The target is a plasmid pRiA4b ORF-3 family protein from Herpetosiphon.

Target sequence: MTLAASTPLIYHLKIVLRDITPQVWRRVQVAATTTIADLHAIIQTAMGWEDAHLHQLLIYGKAYGVYHDGGFSFADDPDQVRLADFRLRVGERFRYDYDMGDFWQHDIWIEHIRPAVPHRVYPHCHAGSGACPPEDCGGPPGYRALLRERTSWDMLDPLHAAMQLILERVQTFAAGGERKKLGGSGLRG

Starting nanobody, numbered sequentially along the chain: QVQLQESGGGLVQAGGSLRLSCAASGRISSFNNVAWFRQTPGKEREFVAAIRIADDTPLYADSVKGRLTISRGNAKNTVSLQMNVLKPDDTAVYYCAAFYRGGGIAKDYWGQGTQVTVSS

The predicted pose of the binder on its target:
């Protein structure tokens, strides 16, 4: 039996959001040929965000990303740099930073590197824990404050608490890609 | 209505030091982050450093790590950028920016900039 020399390798990534407890994370499987531009889009989708702000990937001490007017400068073309080009090993990690105001930082861990499963569509995201913080909620301190406010309301009249949770969930949780401000995708720092 | 004013720029010889300051007309504690960016003529704006106001956590661009320090200033409502071992490549207009995020609202505020010139 001869395996094809070009059998695609798949990186199994764990995307972990810093500074939030209990931990918010997502697992995605991406082709080794995934570009920096593609990886950015995949992370945005996994976190339920709208790509409304500046970002960067920090890999082996160097910054990568999609340039946007008024944003970070990157030496490399994000459509020409691929995840495989870094030769990352299982157990290594790199950083993804998003939004200069919310200051979201992620650790992205290489959990496995394996051959593609026949007939599976990649990228493939199927595991996660925790609701992702809503866009523009104020970063880790703002998200913690929001959660404390909802806990306080839970100690009040159950009817009022339920209504407050619904209203706040519409504004603050990104689970399932609920974006109520579809036209507000202008770039912000 | 928030105004940001940079100060402390100027001409300095290579190897020298400068301390930039950013003062806000409102309460700086109302922002999530304050950052410094820089821009040379004909180039795009470049991130330098940021500080999270809630806990003073800093973030630095790799090109300046170890030489520049961002901190809350001693004066009320200021953020400072201490710049050491300056190189001609650090010549730029330095802009202070403050970022608000909350309740689904995002607002970015920018100062007018202060020139830093490093002579060889």
């Amino acid at each position: 039996m001869t395996l094809a020399a070009s059998t695609p390798l798949i990186y199994h990534l764990k995307i972990v959001l810093r500074d939030i407890t209990p931990q918010v994370w997502r697992r995605v499987q991406v082709a080794a040929t995934t570009t920096i531009a593609d990886l950015h889009a995949i992370i945005q989708t996994a976190m339920g965000w709208e790509d409304a702000h500046l970002h960067q990937l920090l890999i082996y001490g160097k910054a990568y990303g999609v340039y946007h007017d008024g944003g970070f400068s990157f030496a490399d073309d994000p459509d020409q740099v691929r995840l495989a080009d870094f030769r990352l090993r299982v157990g290594e990690r790199f950083r993804y930073d998003y939004d200069m105001g919310d200051f979201w930082q992620h650790d992205i861990w290489i959990e496995h590197i394996r051959p593609a499963v026949p007939h599976r569509v990649y990228p493939h995201c199927h595991a996660g824990s925790g609701a992702c913080p809503p866009e523009d909620c104020g970063g880790p301190p703002g998200y913690r404050a929001l959660l404390r406010e909802r806990t306080s309301w839970d100690m009040l009249d159950p009817l009022h608490a339920a209504m407050q949770l619904i209203l706040e969930r519409v504004q603050t949780f990104a689970a399932g890609g609920e974006r109520k401000k579809l036209g507000g995708s202008g770039l912000r720092g | 209505q928030v105004q940001l004013q940079e100060s402390g720029g100027g001409l300095v010889q290579a190897g020298g030091s400068l301390r930039l300051s950013c003062a806000a007309s409102g309460r700086i504690s109302s922002f999530n982050n304050v950052a410094w960016f820089r821009q040379t003529p004909g180039k795009e704006r470049e991130f330098v450093a940021a500080i999270r106001i809630a806990d003073d956590t800093p973030l630095y661009a790799d090109s300046v790590k170890g030489r520049l320090t961002i901190s809350r200033g001693n004066a009320k409502n200021t953020v400072s950028l201490q710049m050491n071992v300056l190189k001609p490549d650090d010549t730029a207009v330095y802009y202070c920016a403050a970022f608000y995020r909350g309740g689904g609202i995002a607002k970015d505020y920018w100062g007018q900039g202060t020139q830093v010139t490093v002579s060889s």

All structures and effects described here come from comparing computed predictions, not from measurement.

## Variant 1: L59->R/R101->L

The binder's L59, in CDR2, rests against target F103, while its R101, in CDR3, hydrogen-bonds to target H53 and forms salt bridges with D99 and D136. This variant is predicted to bind far more weakly than the incumbent, here the starting design. No reliable pose emerges. Removing a cation from an acidic site is a plausible cause, though the two swaps cannot be separated.

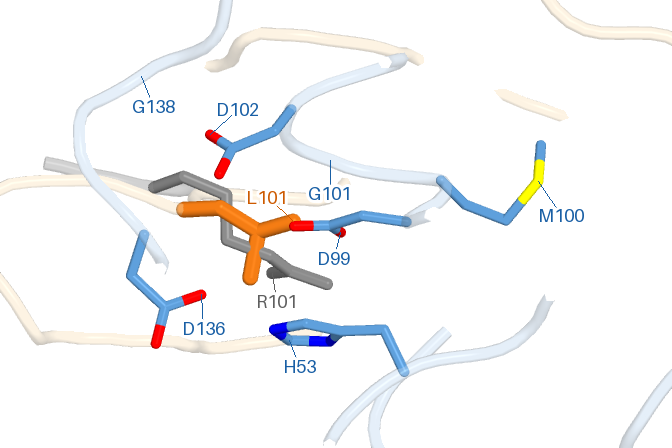
R101->L overlaid on the earlier pose near target H53, D99 and D136, with the old side chain gray, the new one orange and target residues blue. Only one of the repeated predictions is pictured each time, with dashes for its possible hydrogen bonds; the discussion ignores those that don't recur across predictions.

## Variant 2: L59->A

Here only the binder leucine touching target F103 changes. The swap produces weaker predicted binding. Alanine still reaches F103 but probably covers less of its ring, and binder N33 stops packing against target M100 and F103.

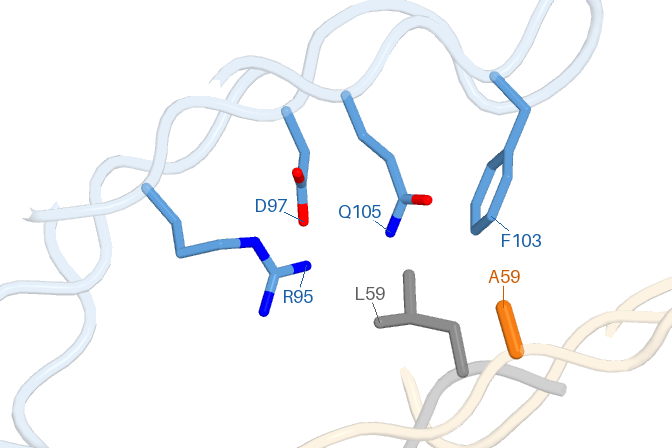
L59->A with target F103 and Q105.

## Variant 3: I105->V/A106->G

In CDR3, binder I105 grazes target D136, and the backbone of binder A106 hydrogen-bonds to target R188. The modeled consequence is greatly weakened binding, with no dependable pose. Trimming both side chains may loosen the loop, but neither swap is isolated.

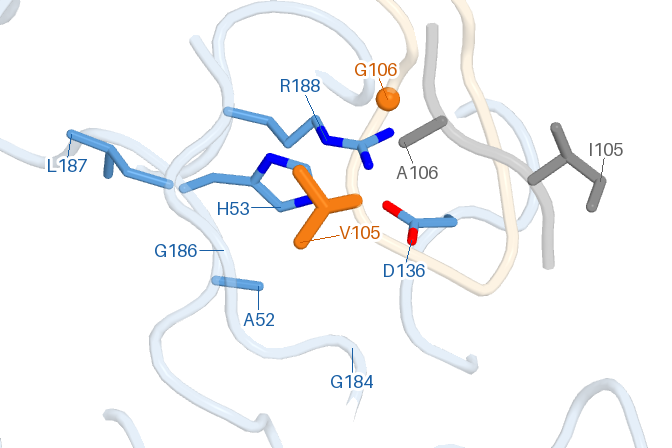
I105->V/A106->G overlaid on the earlier pose near target H53, D136 and R188.

## Variant 4: K107->D

Binder K107, also in CDR3, has no persistent contact with the target. In short, reversing its charge is expected to make binding much worse. The complex has no convincing pose, a result the contacts do not explain.

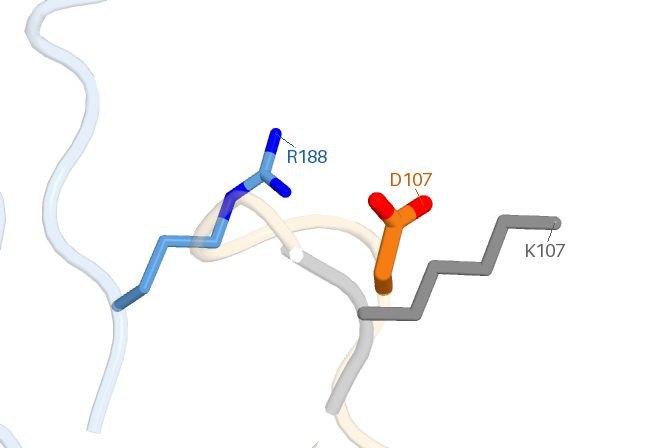
K107->D overlaid on the earlier pose, with target R188.

## Variant 5: I105->P/K107->Y

These two binder positions offer only the glancing contact between I105 and target D136. The prediction is severely impaired binding, again without a reliable pose. Proline may distort CDR3, although the lysine could matter too, given the previous variant.

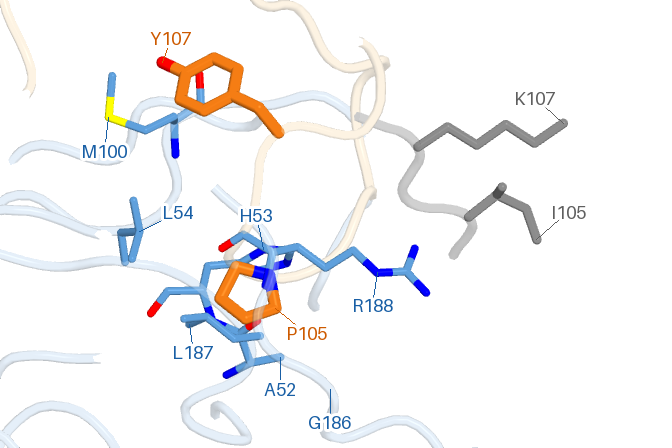
I105->P/K107->Y overlaid on the earlier pose near target H53, M100 and R188.

## Variant 6: L59->M

The binder leucine against target F103 becomes a flexible methionine. As modeled, this appears to leave binding about the same. Methionine keeps that contact and also reaches target D97, but an acidic side chain presumably offers it little.

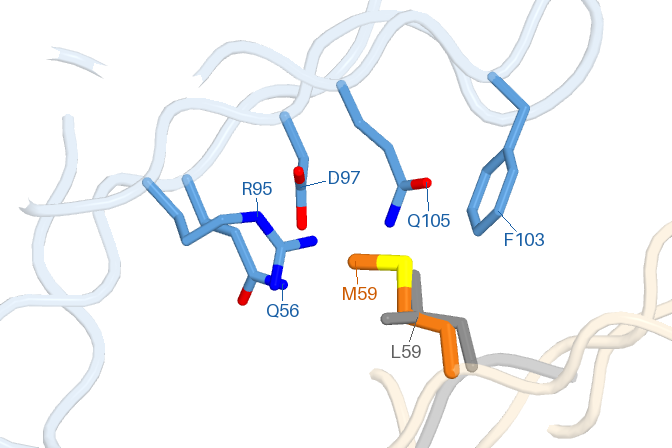
L59->M with target D97 and F103.

## Variant 7: R52->T

Binder R52, in CDR2, forms a salt bridge with target D19 and lies against F103. The R52->T variant is a weaker predicted binder than the incumbent. Threonine makes no lasting target contact, probably because it lacks both the reach and the charge of arginine.

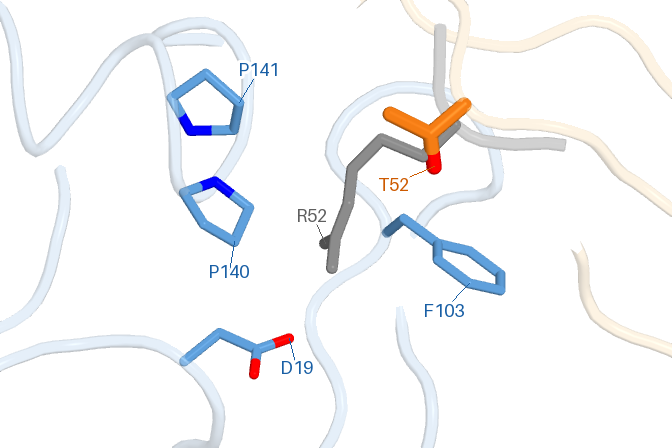
R52->T with target D19 and F103.

## Variant 8: L59->F

An aromatic ring replaces the binder leucine beside target F103. This produces tighter predicted binding, and the variant becomes the incumbent. F59 touches both F103 and Q105 of the target, while the binder's framework residues F37 and F47 gain contacts with target M100 and F103, respectively. A broad ring seems to cover this surface better than an aliphatic chain.

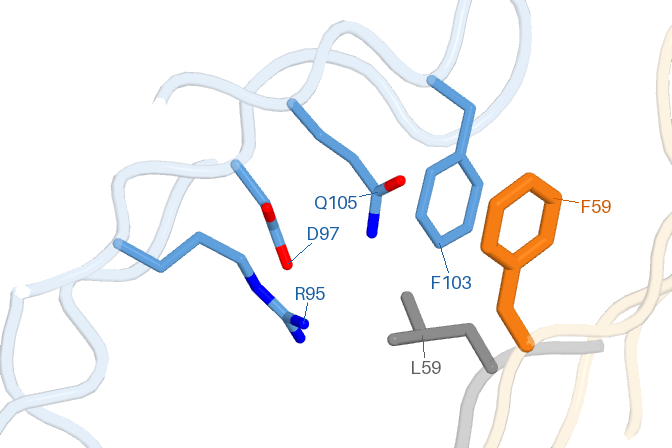
L59->F with target F103 and Q105.

## Variant 9: A50->M/G102->Q

In the incumbent, A50 of CDR2 only brushes target F103, and G102 of CDR3 shares a backbone hydrogen bond with target D136. The computed consequence is strengthened binding, so both swaps join L59->F in the new incumbent. Binder M50 packs against target M100 and F103, Q102 retains the backbone bond, and R101 gains one with target G138. Better hydrophobic filling is a reasonable explanation, though either swap may contribute.

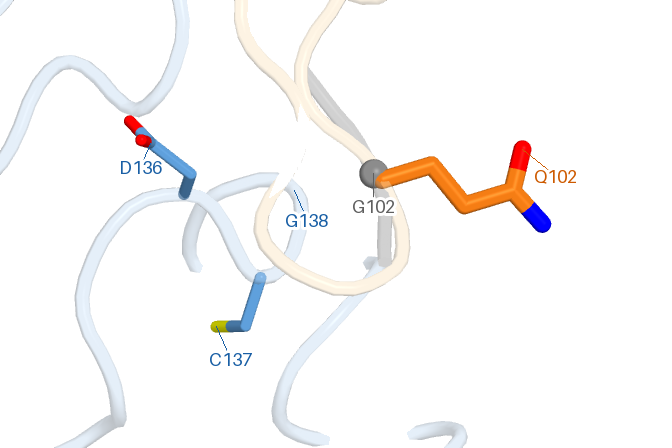
G102->Q with target D136, C137 and G138.

## Variant 10: F99->Y/G104->Y

Within CDR3, binder F99 lies against target M100 and G101, and binder G104 bonds backbone to backbone with target D136. Put briefly, binding is predicted to be far worse, and no credible pose is found. Either a buried hydroxyl at 99 or added bulk at 104 could be responsible.

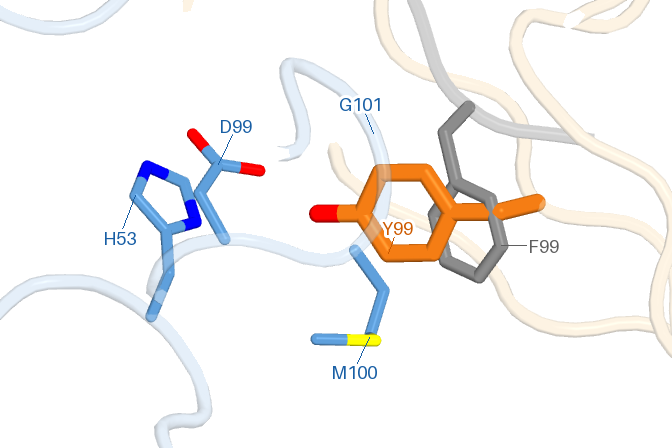
F99->Y overlaid on the earlier pose near target M100 and G101.

## Variant 11: M50->V/R101->H

Binder M50 spans target M100 and F103, while binder R101 engages target H53, D99 and D136. The model indicates heavily impaired binding. Valine loses M100. Histidine hydrogen-bonds to target D99 and D102 but gives up the salt bridges and the hydrogen bond to H53. Both losses may count.

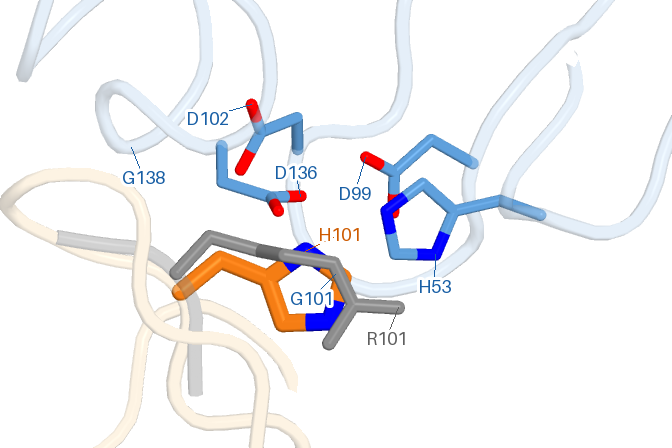
R101->H with target H53, D99, D102 and D136.

## Variant 12: R101->N

The binder arginine bridging target D99 and D136 now changes alone. In the model, this appears to impair binding greatly. Asparagine hydrogen-bonds to target D99, D102 and D136 but loses H53 and the backbone bond to G138. Neutral hydrogen bonds seem a poor substitute for a long, positively charged side chain in this acidic cluster.

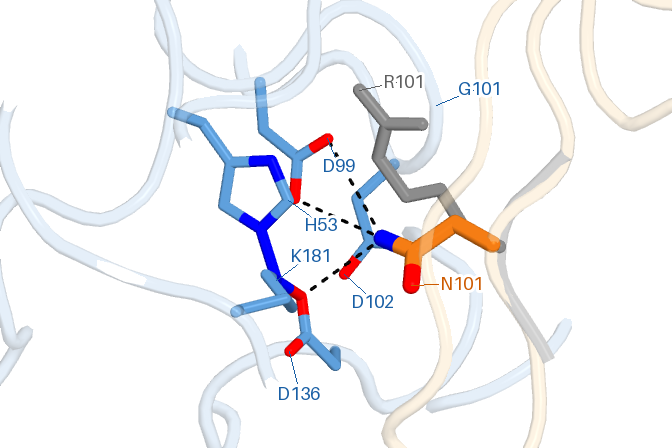
R101->N near target H53, D99, D102 and D136, with the old binder overlaid on the new pose.

## Variant 13: F59->W

Binder F59 covers target F103 and Q105. The tryptophan variant is about equal to the incumbent in predicted binding, and F59 stays. W59 keeps both contacts and adds a hydrogen bond to Q105, suggesting that phenylalanine already supplies most of what this site rewards.

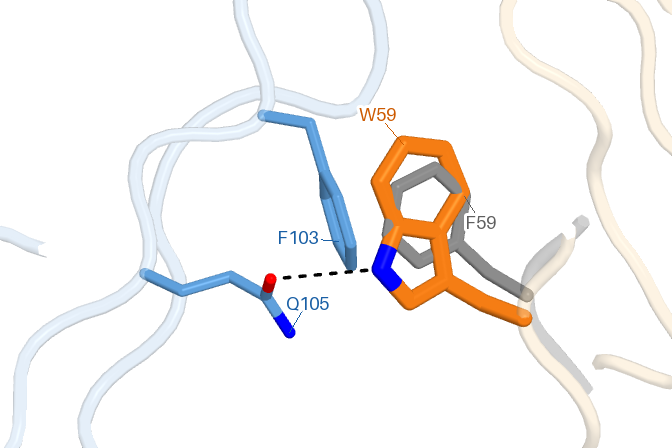
F59->W with target F103 and Q105.

## Variant 14: A106->L

The incumbent's A106 only skims target H53 and D136. Leucine here produces much weaker predicted binding, with no trustworthy pose. There may be too little room for it between CDR3 and the target.

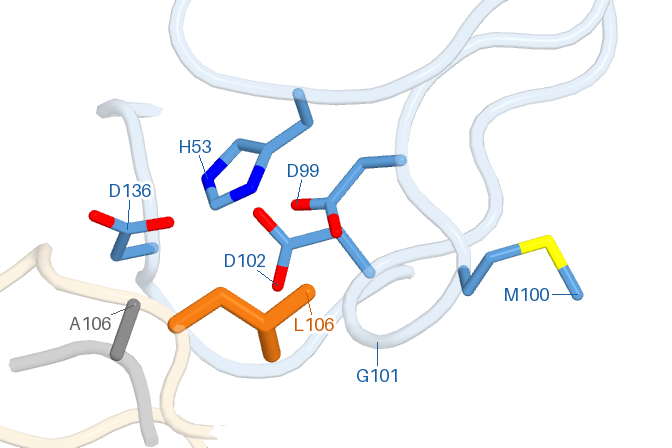
A106->L overlaid on the earlier pose near target H53 and D136.

## Variant 15: M50->A/F59->L

Binder M50 and F59, which together touch target M100, F103 and Q105, revert to their starting residues. The predicted consequence is sharply weakened binding. Both still reach F103, but their contacts with M100 and Q105 disappear. Binder Q102 remains, so it apparently cannot sustain the gains alone.

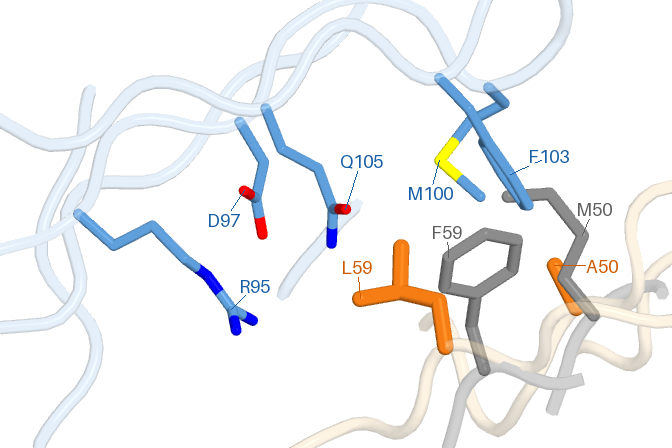
M50->A/F59->L with target M100, F103 and Q105.

## Variant 16: F59->L/A106->G

Binder F59 rests on target F103 and Q105, while binder A106 lies at the edge of target H53 and D136. In brief, much worse binding is expected. Leucine loses Q105, and glycine gains a backbone hydrogen bond to D136. Losing the ring probably contributes, as variant 8 suggests, and a more flexible loop may add to the cost.

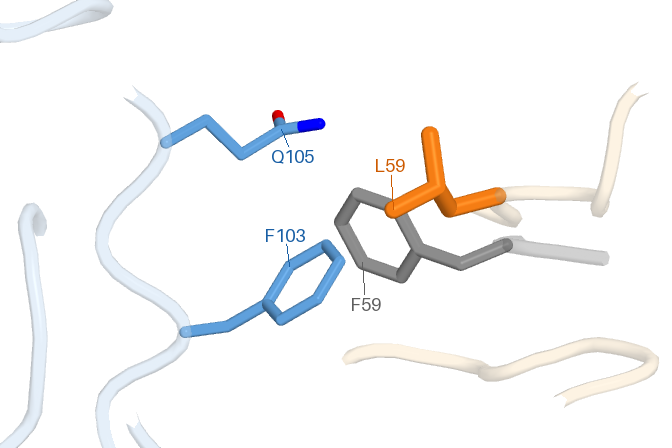
F59->L with target F103 and Q105.

## Variant 17: N33->D

Binder N33, in CDR1, hydrogen-bonds to the backbone of target M100 and G101. The prediction is greatly impaired binding, without a reliable pose. Aspartate has a similar shape, but it likely fails because it lacks the amide hydrogen-bond donor and brings negative charge toward an acidic loop.

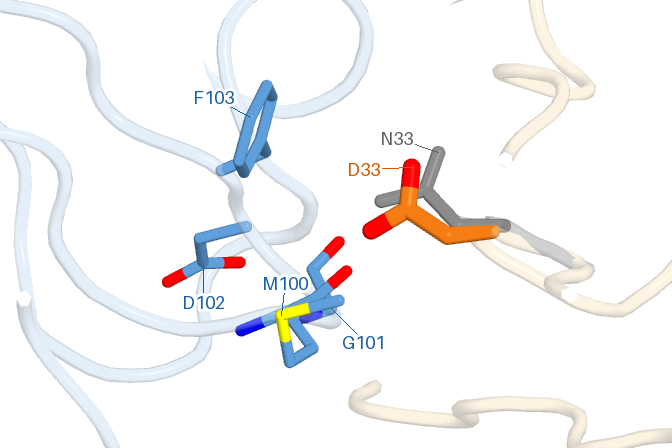
N33->D overlaid on the earlier pose near target M100, G101 and D102.

## The resulting design

The best design is variant 9, carrying A50->M/L59->F/G102->Q. It has a confidently modeled interface and is predicted to bind far better than the starting nanobody.

Final sequence: QVQLQESGGGLVQAGGSLRLSCAASGRISSFNNVAWFRQTPGKEREFVAMIRIADDTPFYADSVKGRLTISRGNAKNTVSLQMNVLKPDDTAVYYCAAFYRQGGIAKDYWGQGTQVTVSS

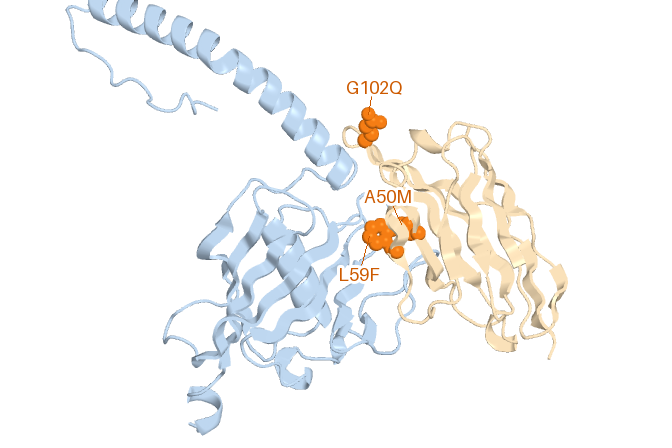
The final complex, with the target pale blue, the binder pale orange and side chains that differ from the start as orange spheres.

## What the target asks of a binder

The predictions favor hydrophobic cover over target M100 and F103. On the binder, this means phenylalanine or tryptophan at 59, reaching target Q105, and probably methionine at 50, supported by F37, F47 and F99.

They also favor arginine at binder positions 101, among target H53, D99 and D136, and 52, opposite target D19. The binder's neutral N33 amide suits the target backbone at M100 and G101, while the backbones of binder residues 102 and 104 hold target D136.

The predictions disfavor short or neutral replacements for those arginines, aspartate at binder position 33 or 107, alanine at 59 and leucine at 106. Binder residues 104 to 107 are best left alone: every variant altering them is predicted to bind far worse, even where they hardly touch the target, although several of those variants combine swaps.